# Fitting a nanobody to a chagasin-domain protein

How does a binder hold a surface where charged side chains sit among hydrophobic ones and exposed backbone? It must cover the greasy parts while giving partners to the polar groups it takes away from water. That is the problem posed by our target, a proteinase inhibitor I42 chagasin domain-containing protein from Flavobacteriaceae. All structures and binding outcomes here are computed, not measured.

The target: MLSIGLVTIGCGRPITKNDNGRIIELSEDDVFTIKLKEPVQSEYEWSIVSKNNHIKLTEPIIRNDTDISTEFTFEFKTVGTGEDFLKLVYTNGPFIKDSFELRVIVGTIGRIEANER

The starting nanobody: QVQLVESGGGLVQAGGSLRLACIASGRTDSIFITAWFRQAPGKEREFVAAINLELDKTYYGESVKGRFTISRDNAKNTVYLQMNRLKPEDTAVYFCAATDLWIASVRLPNRYGFWGQGTQVTVSS

Backbone model:
């Protein structure tokens, strides 16, 4: 059974670390948000290492610090139909502490996979 | 691998202008951000400007904002730094730097993995 190809991501719900390694299916001209929360740490940041053709950041990566955490927000839009493998890394210069991966499938406008109905 | 070569440095009178170029070669399609840093004798390396090549978003150090402009020519794999109204305080070695990561902390030198050799800019009074 190929259950991993039918991951349900609700409209407007941010993608988080719990979604690492999942597959999401979207239409063209959709948007999605990834929020990655870390303990307060000034030296590390989440960044994008993959070059992608069907998802694009719409604005610079947003970093929000609180007393107890730092949250990194990535706002994406989908462009054209196809498949991308998104990879993010949590780094301080050459040092890599964590990674996050997401397989993104972009279909024709108006086409929605079964679990999105 | 990415190689960066700076050009356009030299001696200029205060109030004058210079245009630096950072020419990239190798795997240039992997670059997300190109930046300029400078280092004057006895001082720490200072952030000058950066450009995010995916968004065409630019960033400037406070001491150069309004006087310097960073831009790019993708056809030539070149990023430029136009330096206007130069002051003696702008005297430094200027370094081009690039990263293959889409980072948020564009002002930090340690985020950049590729560096040129530097070009001297001297502004005389």
């Amino acid at each position: 059974m190929l259950s991993i190809g039918l991951v349900t991501i609700g409209c407007g719900r941010p993608i988080t670390k719990n979604d690492n390694g999942r597959i999401i299916e979207l239409s063209e001209d959709d948007v999605f948000t990834i929020k990655l929360k870390e303990p307060v740490q000034s030296e590390y940041e989440w960044s994008i290492v993959s070059k992608n053709n069907h998802i694009k950041l719409t604005e610079p990566i947003i970093r929000n610090d609180t007393d107890i955490s730092t949250e990194f927000t990535f706002e994406f839009k989908t462009v054209g139909t196809g498949e991308d493998f998104l990879k993010l890394v949590y780094t301080n210069g050459p040092f890599i502490k964590d990674s996050f991966e997401l397989r993104v499938i972009v279909g024709t406008i108006g086409r929605i996979e079964a679990n999105e109905r | 691998q990415v190689q960066l070569v700076e050009s356009g440095g030299g001696l200029v009178q205060a109030g004058g202008s210079l245009r630096l170029a950072c020419i990239a070669s190798g795997r240039t399609d992997s670059i997300f951000i190109t930046a300029w840093f400078r280092q004057a004798p006895g001082k720490e390396r200072e952030f000058v400007a950066a450009i995010n090549l995916e968004l065409d978003k630019t960033y400037y150090g406070e001491s150069v904002k309004g006087r310097f402009t960073i831009s790019r020519d993708n056809a030539k794999n070149t990023v430029y730094l136009q330096m206007n109204r130069l002051k003696p305080e702008d005297t430094a070695v200027y370094f081009c730097a690039a990263t293959d990561l889409w980072i948020a902390s564009v002002r930090l030198p340690n985020r950049y993995g590729f560096w040129g050799q530097g070009t001297q800019v001297t502004v005389s009074s």

Numbering runs sequentially along each chain, without an antibody scheme. At the start, the binder's CDR1 loop meets target K51, while CDR2 reaches K51, E59 and P60. In CDR3, W102 pairs backbones with target I48, and S105, N110 and R111 form a polar network with target E45 and N92. Each design is made from, and compared with, the best design so far.

## S105G

Binder S105 hydrogen-bonds to target E45 through both backbone and side chain. Does S105G compromise recognition of the target?

Yes, predicted recognition suffers badly, and serine stays. The model finds no reliable pose. Glycine removes the hydroxyl and loosens the backbone, and either change could unsettle CDR3.

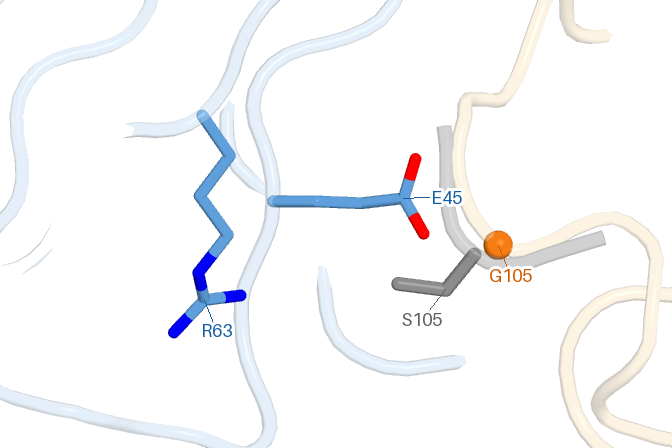
S105G near target E45 and R63, with the old side chain gray, the new residue orange and the target blue. Only one of the repeated predictions is pictured each time, with dashes for its possible hydrogen bonds; only those that persist from model to model count as bonds in the text.

## F32D

In CDR1, F32 rests against target K51. After F32D, does the binder hold the target more or less avidly?

Far less avidly, the prediction says. D32 forms a salt bridge with K51, and binder D100 gains a backbone hydrogen bond to it, but binder D29, I31 and E54 lose their bonds to that lysine. The new charge pair apparently cannot replace the arrangement the ring supports.

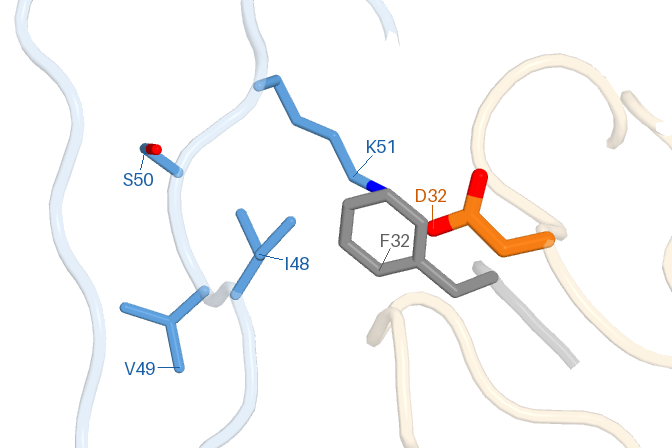
F32D beside target I48, V49, S50 and K51.

## N110S

Binder N110 hydrogen-bonds to target N92. Does N110S help or hurt?

It hurts predicted binding greatly. No dependable pose emerges, so we can only infer that serine is too short to replace the amide.

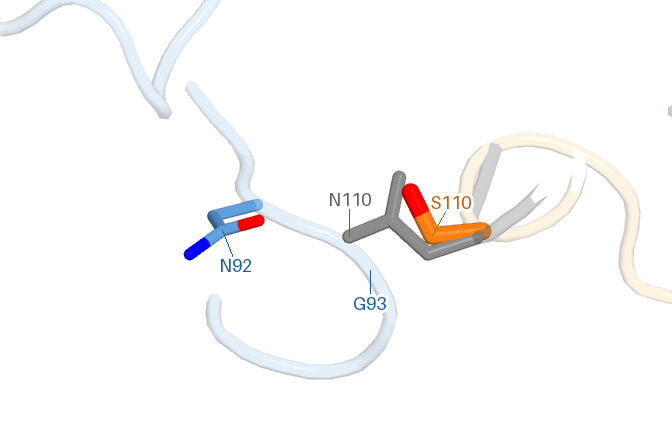
N110S near target N92 and G93.

## D100A and N110S

D100, in CDR3, only grazes target I48 and V49, while binder N110 bonds to N92. Will D100A with N110S let the binder engage the target more strongly?

No, less strongly in the model, and neither is kept. A100 remains marginal, while S110 loses N92 and just brushes target G93. The missing hydrogen bond is a likely cost, though the contacts don't explain why the pair fares less badly than N110S alone.

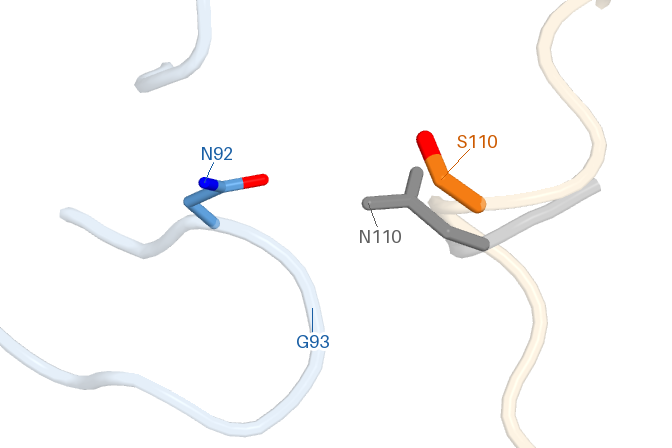
N110S in the paired design, with target N92 and G93.

## L55K

In CDR2, L55 lies against target E59 and P60. What consequence does L55K have for binding?

Predicted binding becomes much weaker, with no trustworthy pose. A nearby glutamate might seem to invite lysine, but this spot probably needs leucine's branched, nonpolar surface.

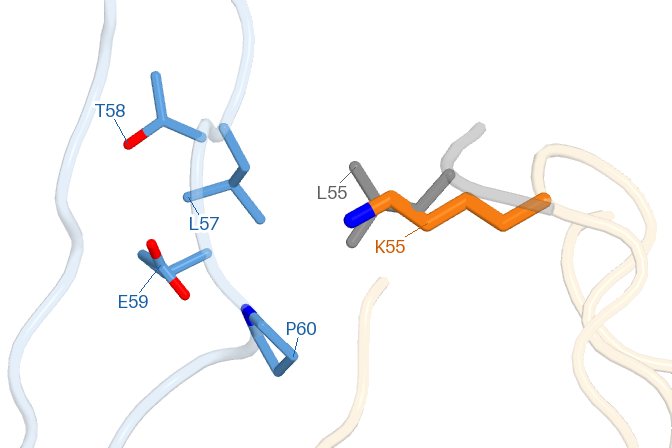
L55K beside target L57, T58, E59 and P60.

## S105R

Binder S105 offers target E45 its hydroxyl and backbone. Does S105R compromise recognition?

Yes, severely, by prediction. R105 makes a salt bridge with E45 and bonds to the backbone of target S42, but loses serine's hydrogen bonds and approaches the positive target R63. Lost geometry and repulsion plausibly outweigh the gains.

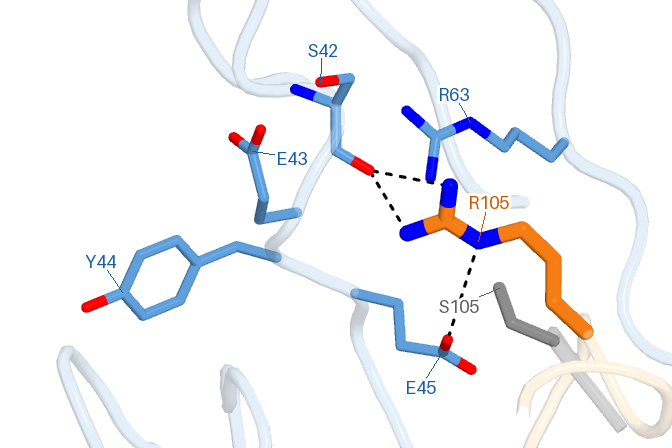
S105R with target S42, E45 and R63.

## I31L and E54D

The backbone of I31 in CDR1 hydrogen-bonds to target K51, and E54 in CDR2 makes a salt bridge with it. After I31L and E54D, is binding more or less avid?

More avid, the model suggests, and both mutations enter the best design so far. L31 and D54 make the same contacts as before. A subtler fit around the lysine is possible, but we cannot credit either mutation alone.

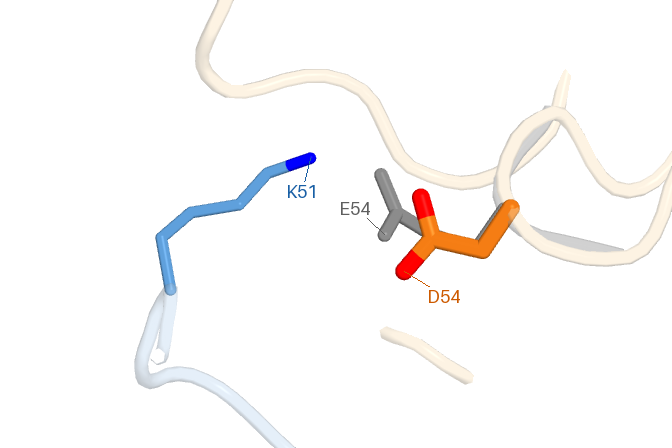
E54D beside target K51.

## D100A

Binder D100 sits at the fringe of target I48 and V49. Does D100A by itself help or hurt?

Neither: predicted binding is about the same, and aspartate stays. Alanine touches those residues just as lightly, suggesting that the charge contributes little.

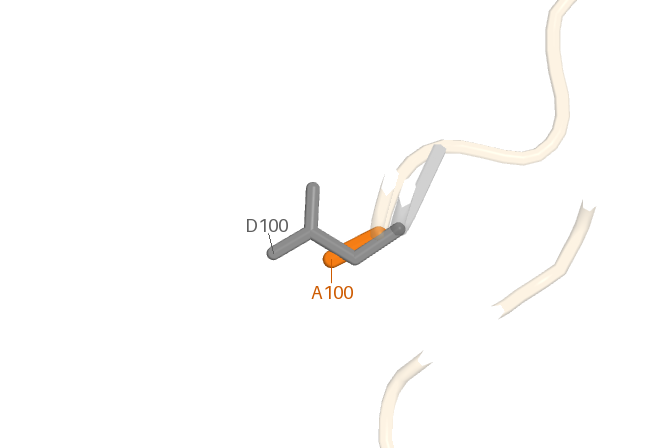
D100A, with no target residue close enough to draw.

## A104H

In CDR3, A104 leans on target I61 and bonds through its backbone to E45. Will A104H let the binder engage more strongly?

Yes, more strongly in the prediction, so we carry it forward. H104 preserves those contacts and also lies against target R63. The ring probably covers surface that a methyl group cannot reach.

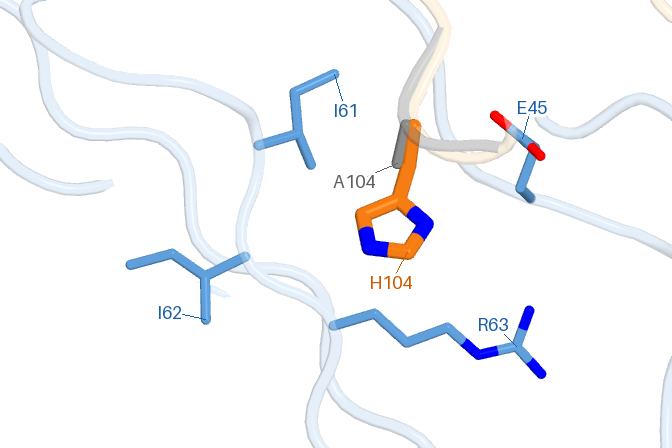
A104H with target E45, I61, I62 and R63.

## L31Q

Binder L31 meets target K51 through a backbone hydrogen bond. What does L31Q do to binding?

Computed binding becomes weaker, and leucine stays. Q31 retains the bond, so the contacts offer no explanation. Perhaps a hydrophobic side chain helps CDR1 hold its shape.

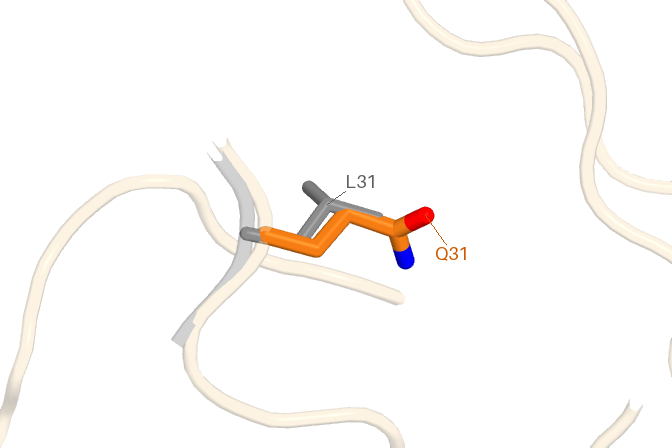
L31Q, with no target residue within drawing range.

## D100V

Binder D100 still only skims target I48 and V49. Does the hydrophobic mutation D100V compromise recognition?

No, predicted recognition is essentially unaffected, and the mutation is not adopted. Valine's contact is equally faint. Hydrophobic neighbors presumably offer little unless a side chain can really reach them.

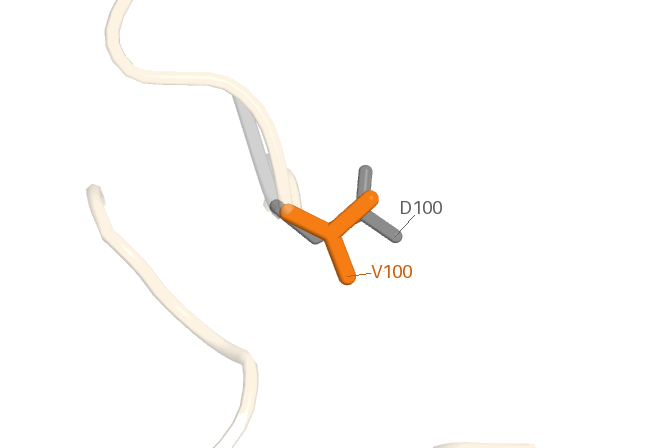
D100V, with no target residue near enough to show.

## F32L

The ring of binder F32 lies against target K51. After F32L, does the binder bind more or less avidly?

Much less avidly, according to the model. L32 has no lasting target contact, binder L31 loses its bond to K51, and binder W102 leaves target I61. Hydrophobicity alone seems insufficient without the ring's reach and flat face.

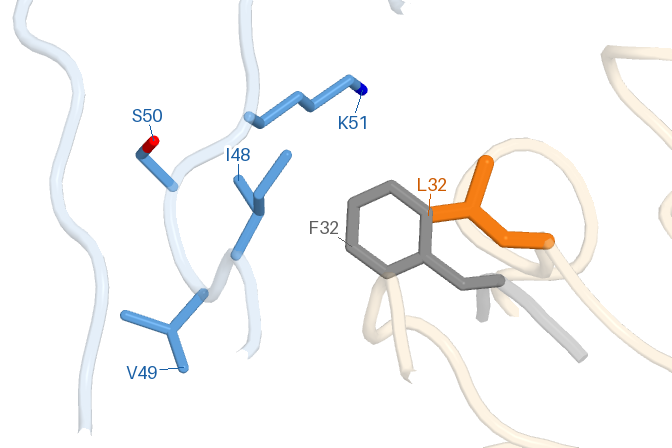
F32L near target I48, V49, S50 and K51.

## F32Q

F32Q puts a flexible amide where the binder's ring meets target K51. Does it help or hurt?

It hurts, with a large predicted loss. Q32 finds no stable contact, and binder L31 again loses its bond to K51. Acidic, aliphatic and amide replacements all disturb neighboring bonds, which suggests that phenylalanine positions the loop.

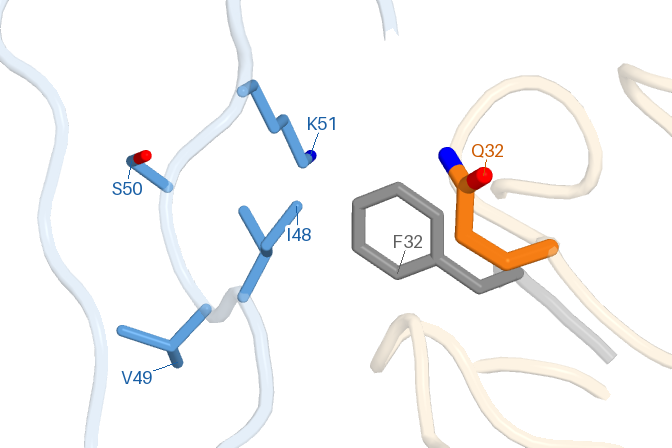
F32Q near target I48, V49, S50 and K51.

## N52D

N52, in CDR2, has no persistent contact with the target. Will N52D let the binder engage more strongly?

Yes, predicted binding strengthens, and N52D joins the best design so far. D52 has no persistent contact either, but binder L55 now also reaches target T58, while binder K57 and W102 lose their packing against P60 and I61, respectively. The benefit may come indirectly, through an adjustment of CDR2.

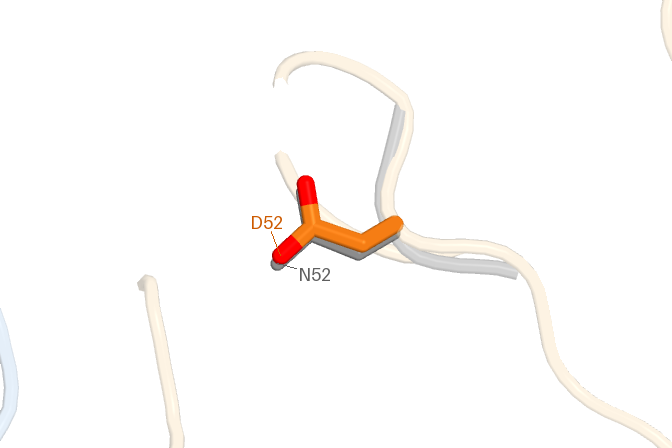
N52D, with no target residue close enough to appear.

## K57M and S105Y

Binder K57 now only brushes target P60, while S105 retains its bonds to target E45. What consequence do K57M and S105Y together have?

Modelled binding becomes much weaker, and no reliable pose is found. The earlier mutations of S105 make the bulky tyrosine a suspect, but this design cannot separate the two effects.

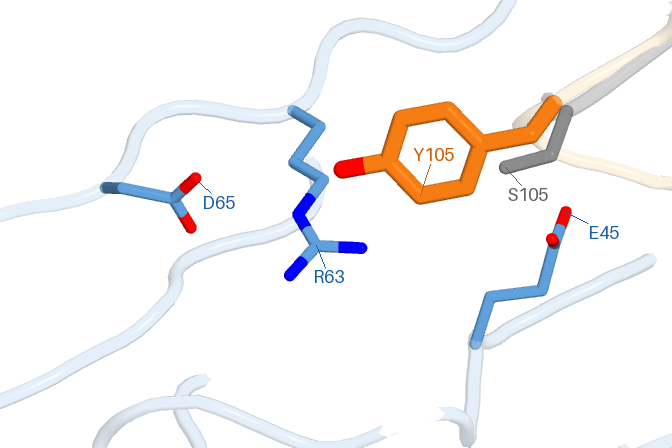
S105Y laid onto the earlier design's pose, with target E45, R63 and D65.

## L55P

Binder L55 covers target T58, E59 and P60. Does L55P compromise recognition?

Yes, predicted recognition falls sharply. P55 keeps no steady hold on the target, and the pose shifts. Proline may distort CDR2 and, like lysine, probably fails to reproduce leucine's packing.

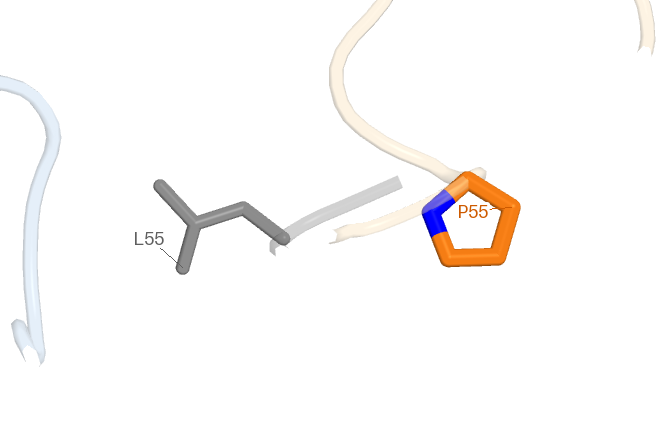
L55P, with the old binder laid onto the new pose and no target residue drawn.

## F32L with D52 present

Binder F32 still rests on target K51, now in a design carrying N52D. After F32L, is binding more or less avid?

Far less avid, the model again suggests, this time without a dependable pose. The change in CDR2 apparently does not relieve the need for the ring.

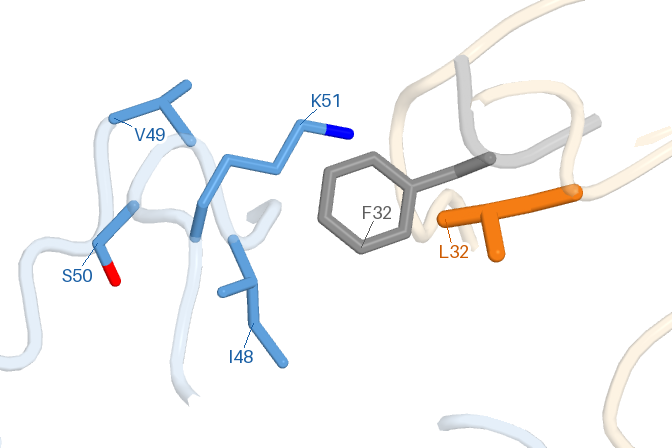
F32L in the D52 design, with target I48, V49, S50 and K51.

## S30Y

In CDR1, S30 makes only glancing contact with target K51. Does S30Y help or hurt?

Neither, as far as the prediction can tell, so serine stays. Y30 also just grazes K51, and binder D29 loses its backbone bond to it. The added ring seems to find little to cover, and the lost bond has no evident net cost.

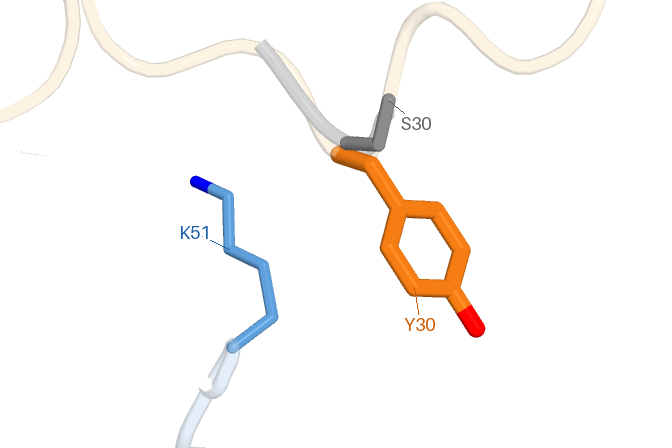
S30Y beside target K51.

## I31L, N52D, E54D and A104H together

The best design overall carries these four mutations. Its interface is modelled with confidence, and its predicted binding is far better than the starting nanobody's.

Its sequence: QVQLVESGGGLVQAGGSLRLACIASGRTDSLFITAWFRQAPGKEREFVAAIDLDLDKTYYGESVKGRFTISRDNAKNTVYLQMNRLKPEDTAVYFCAATDLWIHSVRLPNRYGFWGQGTQVTVSS

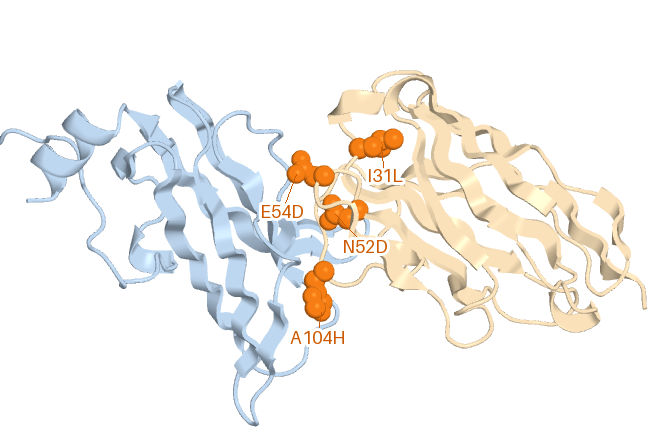
The whole complex, with the target pale blue, the binder pale orange and the mutated side chains as orange spheres.

What, then, does this target want? Around target K51, the predictions favor backbone hydrogen bonds from CDR1, the aromatic F32, and leucine over glutamine at binder position 31. In CDR2 they favor the nonpolar L55 against target T58 to P60, with aspartate at 52. Binder D54 is favored only as tested with L31, and its salt bridge is not among the final contacts.

In CDR3, the predictions favor the small hydroxyl of S105 for target E45, the amide of N110 for N92, and the ring of H104 against I61 and R63. In the final model, H104 also bonds to the I61 backbone. Binder L101 covers target V49, W102 lies on I48 and L57, and R111 links E43, E45 and N92, although no mutation tests these three binder residues.

The mutations tried at binder positions 30 and 100 offer no predicted gain. Above all, the predictions argue against removing the ring at 32, shortening N110, putting lysine or proline at 55, or trading the close-fitting S105 for flexibility or a tempting salt bridge.